# Design review: an antibody Fv against a cyanobacterial DUF2442 protein

A tyrosine on one of the target's strands marked this site, offering a ring to pack against and a hydroxyl for hydrogen bonding. The target was a DUF2442 domain-containing protein from Cyanophyceae, and the binder was an antibody Fv. All structures and outcomes were inferred by computation, not measured.

Target sequence: MQYPKLVSVQVLEDYVLLVEFTNQDYRKYDMERLFDVAMFAPLRNVALFRSFRIEPRGHGLVWSEEIDVSEYELWTRGEVPRVEELARTQVGSL

Starting design: VH: EVQLVESGGGLVQPGGSLRLSCAASGFTLELYSMTWVRQAPGKGLEWVSVISAEGNTYYADSVKGRFTISRHNSKNTLFLQMNSLRAEDTAVYYCARFGLLPGQNVWGQGTTVTVSS VL: DIQMTQSPSSLSASVGDRVTITCRASQSIDWKLNWYQQKPGKAPKLLIFATSYLATGAPSRFSGSGSGTDFTLTISSLQPEDFATYYCQQVYDKPAKTFGQGTKLEIK

This is the structural model for those sequences.
Amino acid sequence: MQYPKLVSVQVLEDYVLLVEFTNQDYRKYDMERLFDVAMFAPLRNVALFRSFRIEPRGHGLVWSEEIDVSEYELWTRGEVPRVEELARTQVGSL
Amino acid sequence: EVQLVESGGGLVQPGGSLRLSCAASGFTLELYSMTWVRQAPGKGLEWVSVISAEGNTYYADSVKGRFTISRHNSKNTLFLQMNSLRAEDTAVYYCARFGLLPGQNVWGQGTTVTVSS
Amino acid sequence: DIQMTQSPSSLSASVGDRVTITCRASQSIDWKLNWYQQKPGKAPKLLIFATSYLATGAPSRFSGSGSGTDFTLTISSLQPEDFATYYCQQVYDKPAKTFGQGTKLEIK
């Protein structure tokens, strides 16, 4: 079974990502859950955290050669956002 | 800037063929399900065909066997090949991307197909 | 395909009236319903998304409600510029995002 790929990513608040996938579904993922893992600890720096890029073909998020997270993690461990959370992204305030 | 621009409409005789194009900019077309929607004069909106991100294709019963949806990923362009055209195919044809949120909902300006002898 | 049925097909109303248009899905679509406004010669314009949320630029006199199979678009005080055709659209079914047949609103 193939997992859907990343299409777009935005920061909802703090370290929480809203991830859009190719199947037009969404997952909400709190990156803070990973910050106790040494690989991800640098992301506590907000400027670094916000510098993510989507990998080619949507296979994950990349912050550096050492720091990435897969579509599998975001899809399988993310939460389905509530409609209120999705709608809030459309008011243009961050 | 996310945009869809259709082209290729025109006047064609019954039984003829026409190919519509839809150029996408501001997003990677192959990552999304893409839809052709048509609207006959004075009538409602009717979905015609869908191509999914995985490349699966779907057609309304009224066009199945006559129309073919496709895309050219390196040109970021969606196509609708229309064969064996009939008078009832006369419509404005839109390409569109639909989704749960406003930013996922993108329409082109439409291109007019007129099938008349 | 999920069938969307709008009611009424057309209506006439006066400026200032409260107008209600209904949309019924042939199966549950949760909250995944859009409303479009279309004026003659123009592409449809997104008015309401996710059942009840106003799209950017939509006037606050428009509101949406419902869930599951039954949905309503309400115009609280009809204005002359609201002359248009209104379509509901389900965005629940992944291959086909189907539309209602439309409701033509005429201003007296």
């Amino acid at each position: 079974m193939q997992y859907p790929k990343l299409v777009s990513v935005q920061v909802l608040e703090d370290y929480v990502l809203l991830v859009e996938f190719t199947n037009q579904d969404y997952r909400k993922y709190d990156m803070e859950r990973l910050f106790d893992v040494a690989m991800f600890a640098p992301l506590r720096n907000v400027a670094l955290f916000r510098s993510f890029r989507i990998e080619p073909r949507g296979h994950g998020l990349v912050w550096s050669e050492e720091i990435d997270v897969s579509e599998y993690e975001l899809w399988t461990r993310g939460e389905v956002p509530r409609v209120e959370e999705l709608a809030r992204t459309q008011v243009g305030s961050l | 800037e996310v945009q869809l621009v259709e082209s290729g409409g025109g006047l064609v005789q019954p039984g003829g063929s026409l190919r519509l194009s839809c150029a996408a900019s501001g997003f990677t077309l192959e990552l999304y399900s893409m839809t052709w929607v048509r609207q006959a004069p004075g009538k409602g909106l009717e979905w015609v065909s869908v191509i999914s991100a995985e490349g699966n294709t779907y057609y309304a019963d009224s066009v199945k066997g006559r129309f073919t949806i496709s895309r050219h990923n390196s040109k970021n362009t969606l196509f609708l090949q229309m064969n064996s055209l009939r008078a009832e195919d006369t419509a404005v044809y839109y390409c569109a991307r639909f989704g749960l949120l406003p930013g996922q909902n993108v329409w082109g300006q439409g291109t007019t197909v007129t099938v008349s002898s | 395909d999920i069938q969307m049925t709008q009611s009424p097909s057309s209506l006439s109303a006066s400026v200032g009236d409260r107008v209600t248009i209904t949309c019924r899905a042939s199966q549950s679509i949760d909250w995944k319903l859009n409303w479009y406004q279309q004026k003659p010669g123009k592409a449809p314009k997104l008015l309401i998304f996710a059942t009840s949320y106003l799209a950017t630029g939509a006037p606050s006199r428009f509101s949406g409600s419902g869930s599951g199979t039954d949905f309503t678009l309400t115009i609280s005080s009809l204005q002359p510029e609201d002359f248009a055709t209104y379509y509901c659209q389900q965005v629940y079914d992944k291959p086909a995002k189907t539309f209602g047949q439309g409701t033509k609103l005429e201003i007296k």

H: and L: mark the binder's heavy and light chains, each numbered sequentially; residues without a prefix belong to the target.

In the starting design, the initial lead, CDR-H3 reached from Y26 to the helix bearing L86 and Q90. L:W31, L:F49 and L:Y53 lined that helix, H:Y32 rested on V7, and L:K94 formed a salt bridge with D25.

## H:L101V + L:A50R

H:L101 in CDR-H3 lay against Y26, L86 and Q90, while L:A50 in CDR-L2 grazed V83. Against the target, these substitutions made for a worse predicted binder. The mutant could not be placed reliably. Valine may have been too short to span strand and helix, or arginine too bulky beside V83.

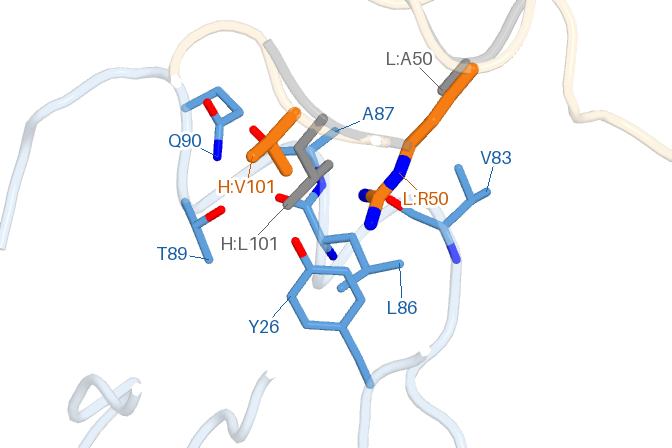
H:L101V + L:A50R overlaid on the lead's pose near Y26, V83, L86 and Q90, with old side chains gray, new ones orange and target residues blue. Throughout, dashed lines are the polar contacts of just the one model drawn; the text follows the consensus of the predictions, so the two can differ.

## H:Y32L + L:F49E

H:Y32 in CDR-H1 covered V7, and the framework residue L:F49 met A87 and Q90. In predicted binding, the pair made the design inferior to the current lead. No dependable pose emerged, but a charge against the methyl group of A87 was a plausible cost.

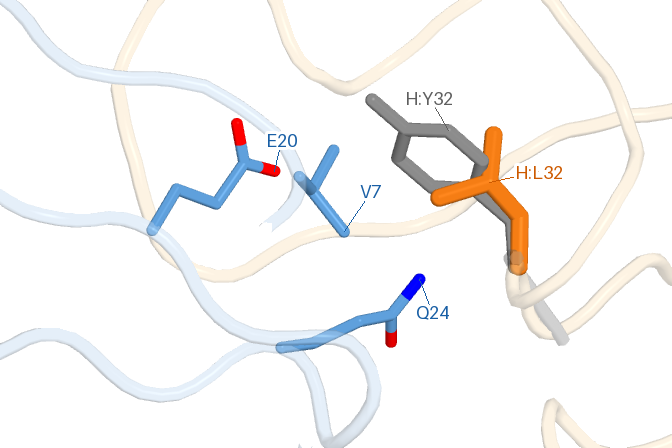
H:Y32L overlaid on the lead's pose beside V7, E20 and Q24.

## H:L100I + H:L101Y + L:F49M

Both CDR-H3 leucines contacted Y26, and L:F49 sat on the helix. This mutant was one to drop, predicted to bind worse. Its contacts were uncertain. All three replacements were largely hydrophobic, which suggested that shape also mattered.

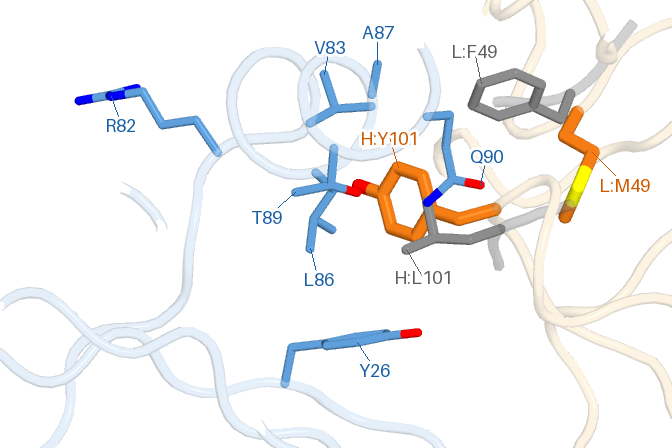
H:L101Y + L:F49M overlaid on the lead's pose near Y26, L86, A87 and Q90.

## H:L101A + L:W31M

H:L101 bridged Y26 and the helix, where L:W31 in CDR-L1 covered V83 and L86. With both substitutions in place, the target was predicted to be engaged worse than by the current lead. The pose was unresolved, though both smaller side chains probably buried less nonpolar surface around L86.

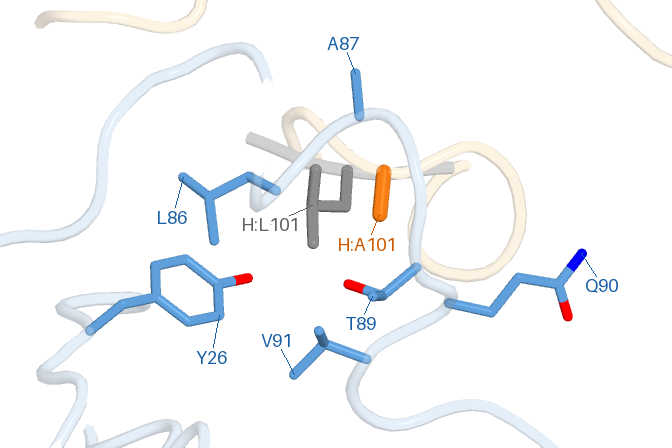
H:L101A among Y26, L86, A87 and Q90.

## H:G103H + H:Q104R

In CDR-H3, H:G103 brushed Q90, and H:Q104 hydrogen-bonded to E20 and Y26. The mutant showed reduced predicted binding. Arginine could in principle pair with E20, but there was no trustworthy pose to show this or explain the loss.

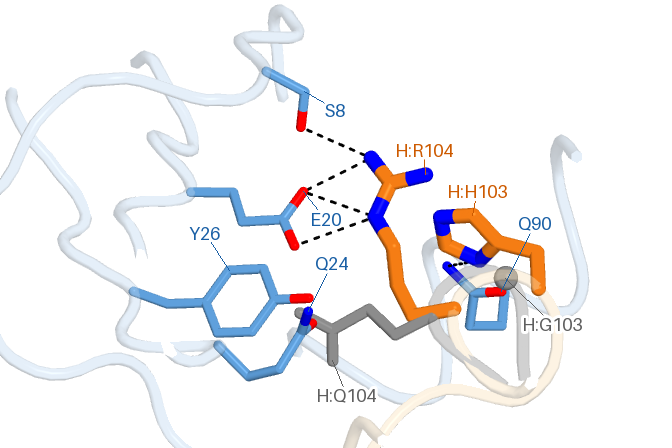
H:G103H + H:Q104R near E20, Y26 and Q90.

## L:Y53L + L:K97L

L:Y53 in CDR-L2 leaned on A87, and L:K97 in CDR-L3 just reached Q24. The two leucines made for a worse binder in the prediction. Placement was uncertain; losing either a flat ring over A87 or a polar group near Q24 could have hurt.

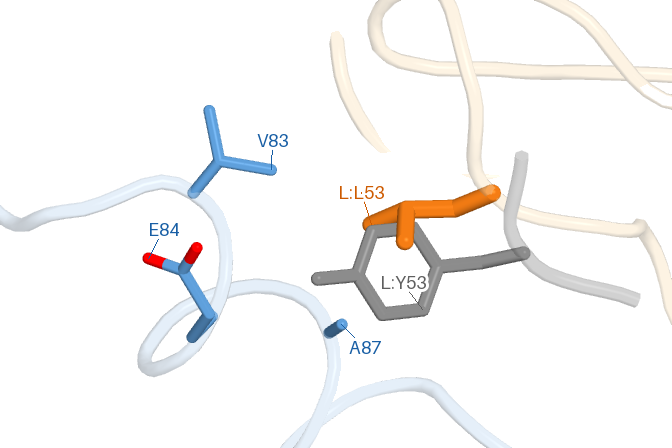
L:Y53L beside V83, E84 and A87.

## H:Y32I + H:P102Y

H:Y32 touched V7, and H:P102 in CDR-H3 rested against Q90. These substitutions presumably left the binder inferior to the current lead in modelled binding. Without a reliable pose, the cause stayed open.

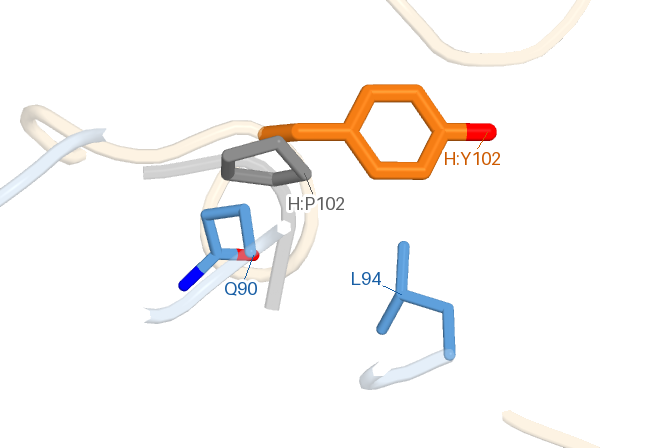
H:P102Y near Q90 and L94.

## H:L31Q + H:P102S

H:L31 in CDR-H1 only skimmed L6, V7 and T22, while H:P102 met Q90 without a hydrogen bond. This mutant was a keeper, predicted to bind better, and became the current lead.

H:Q31 settled against V7. H:S102 kept the packing with Q90, and both it and H:G103 gained backbone hydrogen bonds to that residue, although H:L101 lost Y26. Proline has no backbone NH and restricts loop shape, so replacing it may have let the loop fit Q90. Neither substitution was tested alone.

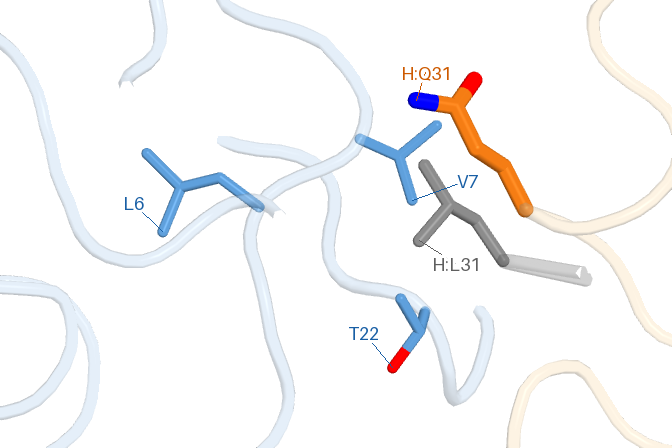
H:L31Q beside L6, V7 and T22.

## H:Y32W + H:G103T + L:W31Y

H:Y32 contacted V7, the H:G103 backbone bonded to Q90, and L:W31 lay over V83 and L86. With these substitutions, predicted engagement was far worse than for the current lead. No pose was dependable. Crowding near V7, a β-branched residue in the loop or thinner cover of the helix could each have contributed.

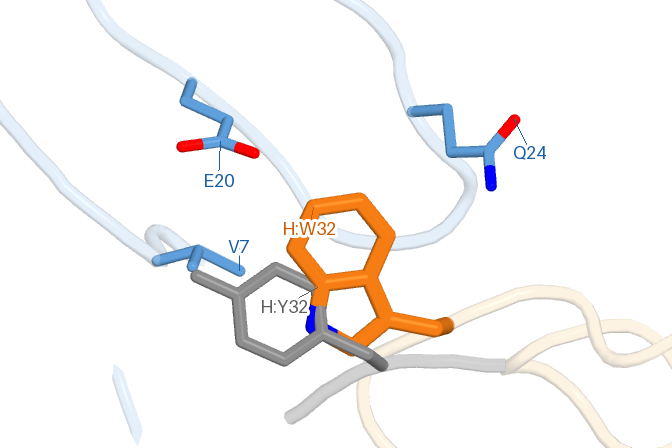
H:Y32W near V7, E20 and Q24.

## H:Y32H + H:E54D + L:P95Y

H:Y32 sat on V7, H:E54 in CDR-H2 hydrogen-bonded to T22, and L:P95 in CDR-L3 had no lasting target contact. The mutant showed improved predicted binding, and all three substitutions were carried forward.

H:H32 only grazed V7 and E20, and neither H:D54 nor L:Y95 held a contact. However, Q24 traded its hydrogen bond with the H:F98 backbone for bonds with H:S33 and the L:K94 backbone, and H:L101 regained Y26. The benefit therefore seemed indirect, perhaps from the loops resettling around Q24.

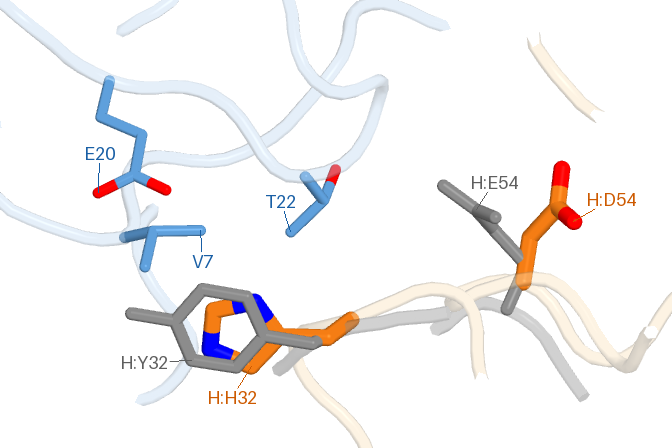
H:Y32H + H:E54D near V7, E20 and T22.

## H:Q31L + H:H32N + H:S102D

H:Q31 lay against V7, H:H32 brushed V7 and E20, and H:S102 held Q90. These substitutions made for a far worse predicted binder. H:L31 only skimmed V7 and T22, while H:N32 and H:D102 lost steady contact. Q24 returned from H:S33 and L:K94 to H:F98. Loosening at V7, Q24 and Q90 together probably accounted for the large decline.

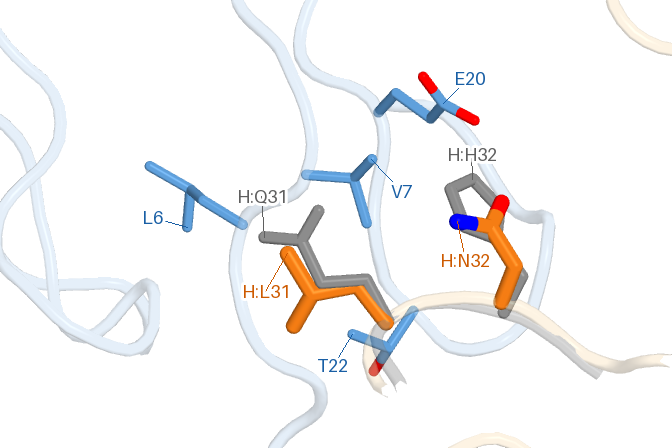
H:Q31L + H:H32N beside L6, V7, E20 and T22.

## H:Q104H + L:A96G

In the current lead, H:Q104 touched E20 and Y26 only lightly, and L:A96 in CDR-L3 made no consistent contact. The pair left the design inferior in expected binding. H:H104 nevertheless hydrogen-bonded to E20 and Y26, so the contacts did not explain the result. Glycine may have made CDR-L3 too flexible.

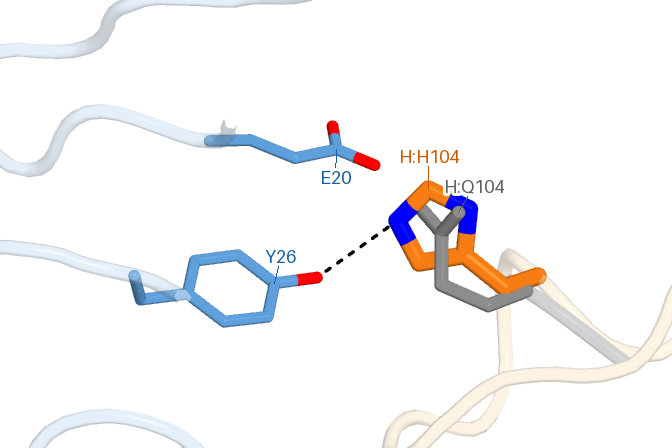
H:Q104H beside E20 and Y26.

## H:H32V + H:S102L

H:H32 lay at the edge of V7 and E20, and H:S102 met Q90 through packing and a backbone hydrogen bond. This mutant was dropped, with far worse predicted binding. H:V32 grazed V7, and H:L102 still touched Q90 but lacked the bond. Q24 lost its bonds to H:S33 and L:K94. A new salt bridge from H:R97 to E20 and a backbone bond from L:V91 to Q24 apparently did not compensate.

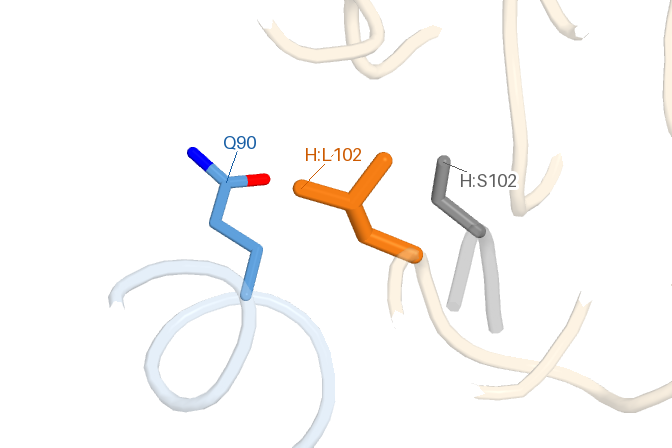
H:S102L beside Q90.

## H:G103L + L:T51A

H:G103 bonded to Q90 through its backbone, while L:T51 in CDR-L2 had no persistent contact. With these substitutions in place, the target was predicted to be engaged better, and the mutant became the current lead. H:L103 kept the bond and added packing against Q90. That was the likeliest source of the gain, although L:A51, still without steady contact, could have helped indirectly.

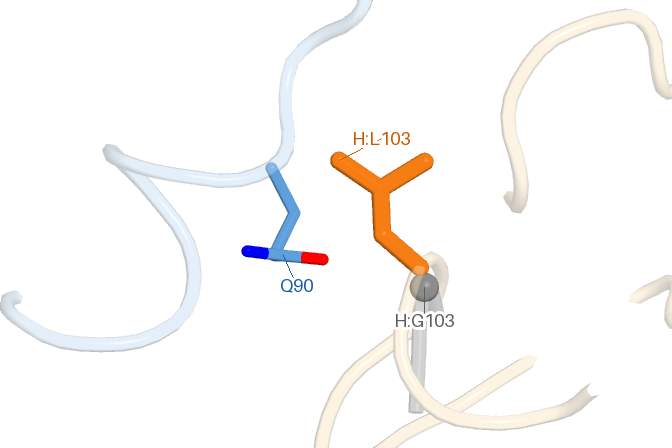
H:G103L beside Q90.

## H:L101F + L:Y53F

H:L101 spanned Y26, L86 and Q90, and L:Y53 rested on A87. The mutant showed greatly reduced binding in the prediction. H:F101 kept Y26 and L86 but exchanged Q90 for A87 and V91, while L:F53 added E84. The pose shifted, parting H:Q31 from V7, H:S33 from Q24 and H:L100 from Y26, despite new light-chain contacts with N23 and Q24. The larger ring at H:101 may have levered the binder out of position.

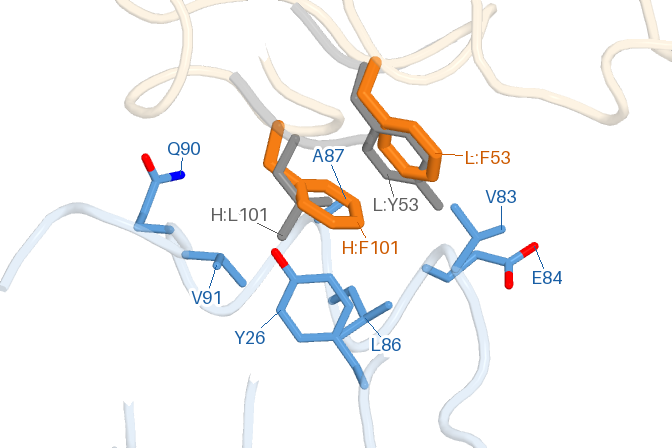
H:L101F + L:Y53F among Y26, E84, L86, A87, Q90 and V91.

## H:L101A + H:L103E

H:L101 linked Y26 to the helix, and H:L103 both lay against and bonded to Q90. Replacing them made for a far worse computed binder. No reliable placement was found, but the loss of nonpolar cover from both leucines was a likely cause.

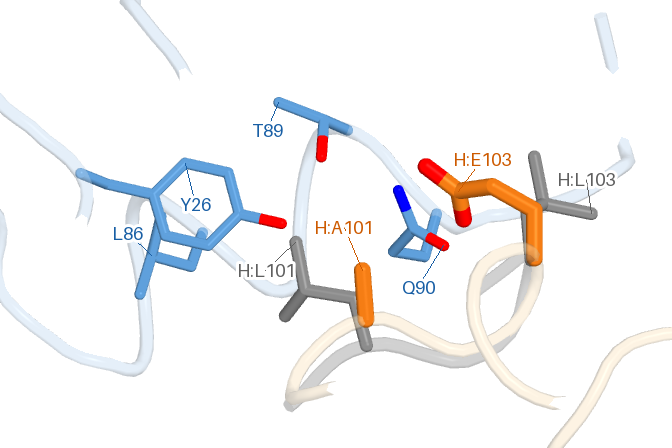
H:L101A + H:L103E overlaid on the lead's pose near Y26, L86 and Q90.

## L:F49A + L:T56W

L:F49 covered A87 and Q90, and L:T56 in CDR-L2 just reached Q90. In predicted binding, this pair made the design far inferior to the current lead. The pose was undetermined; alanine may have left a gap against the helix, or tryptophan may have crowded its end.

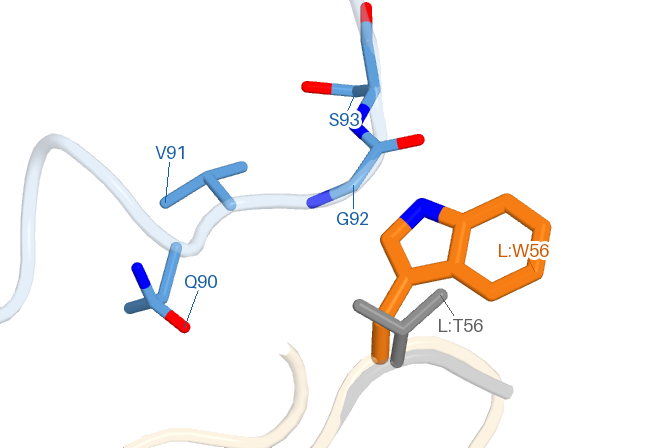
L:T56W overlaid on the lead's pose near Q90, V91, G92 and S93.

## The resulting design and what the predictions favored

The best design carried H:L31Q + H:Y32H + H:E54D + H:P102S + H:G103L + L:T51A + L:P95Y. It had a confidently modelled interface and was predicted to bind far better than the start.

Final design: VH: EVQLVESGGGLVQPGGSLRLSCAASGFTLEQHSMTWVRQAPGKGLEWVSVISADGNTYYADSVKGRFTISRHNSKNTLFLQMNSLRAEDTAVYYCARFGLLSLQNVWGQGTTVTVSS VL: DIQMTQSPSSLSASVGDRVTITCRASQSIDWKLNWYQQKPGKAPKLLIFAASYLATGAPSRFSGSGSGTDFTLTISSLQPEDFATYYCQQVYDKYAKTFGQGTKLEIK

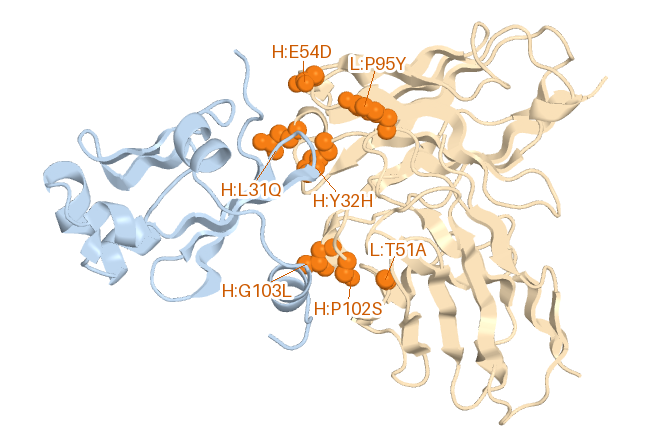
The whole final complex, with the target pale blue, the binder pale orange and side chains that differ from the start as orange spheres.

Every mutant combined substitutions, so preferences at single positions remained inferences. At the center, the predictions favored leucines at H:100 and H:101 against Y26, with H:L101 also reaching L86 and Q90. They favored the aromatic L:W31, L:F49 and L:Y53 along the helix. Q90 was best served by backbone hydrogen bonds and packing from a small serine at H:102 and a leucine at H:103.

Across the strands and loop, the favored partners were mostly polar: H:S33, L:K97 and the L:K94 backbone for Q24, the positive charge of L:K94 for D25, and H:Q104 for E20 and Y26. H:Q31 and H:A53 supplied packing at V7 and T22, and histidine was the only replacement at H:32 to appear in an improved mutant.

The predictions disfavored mutants that shrank H:L101 or made it aromatic, removed the light-chain rings from the helix, or put acidic residues near Q90 at H:102, H:103 or L:49. New contacts did not improve predicted binding when they came at the expense of the established hold on Q24 and Q90.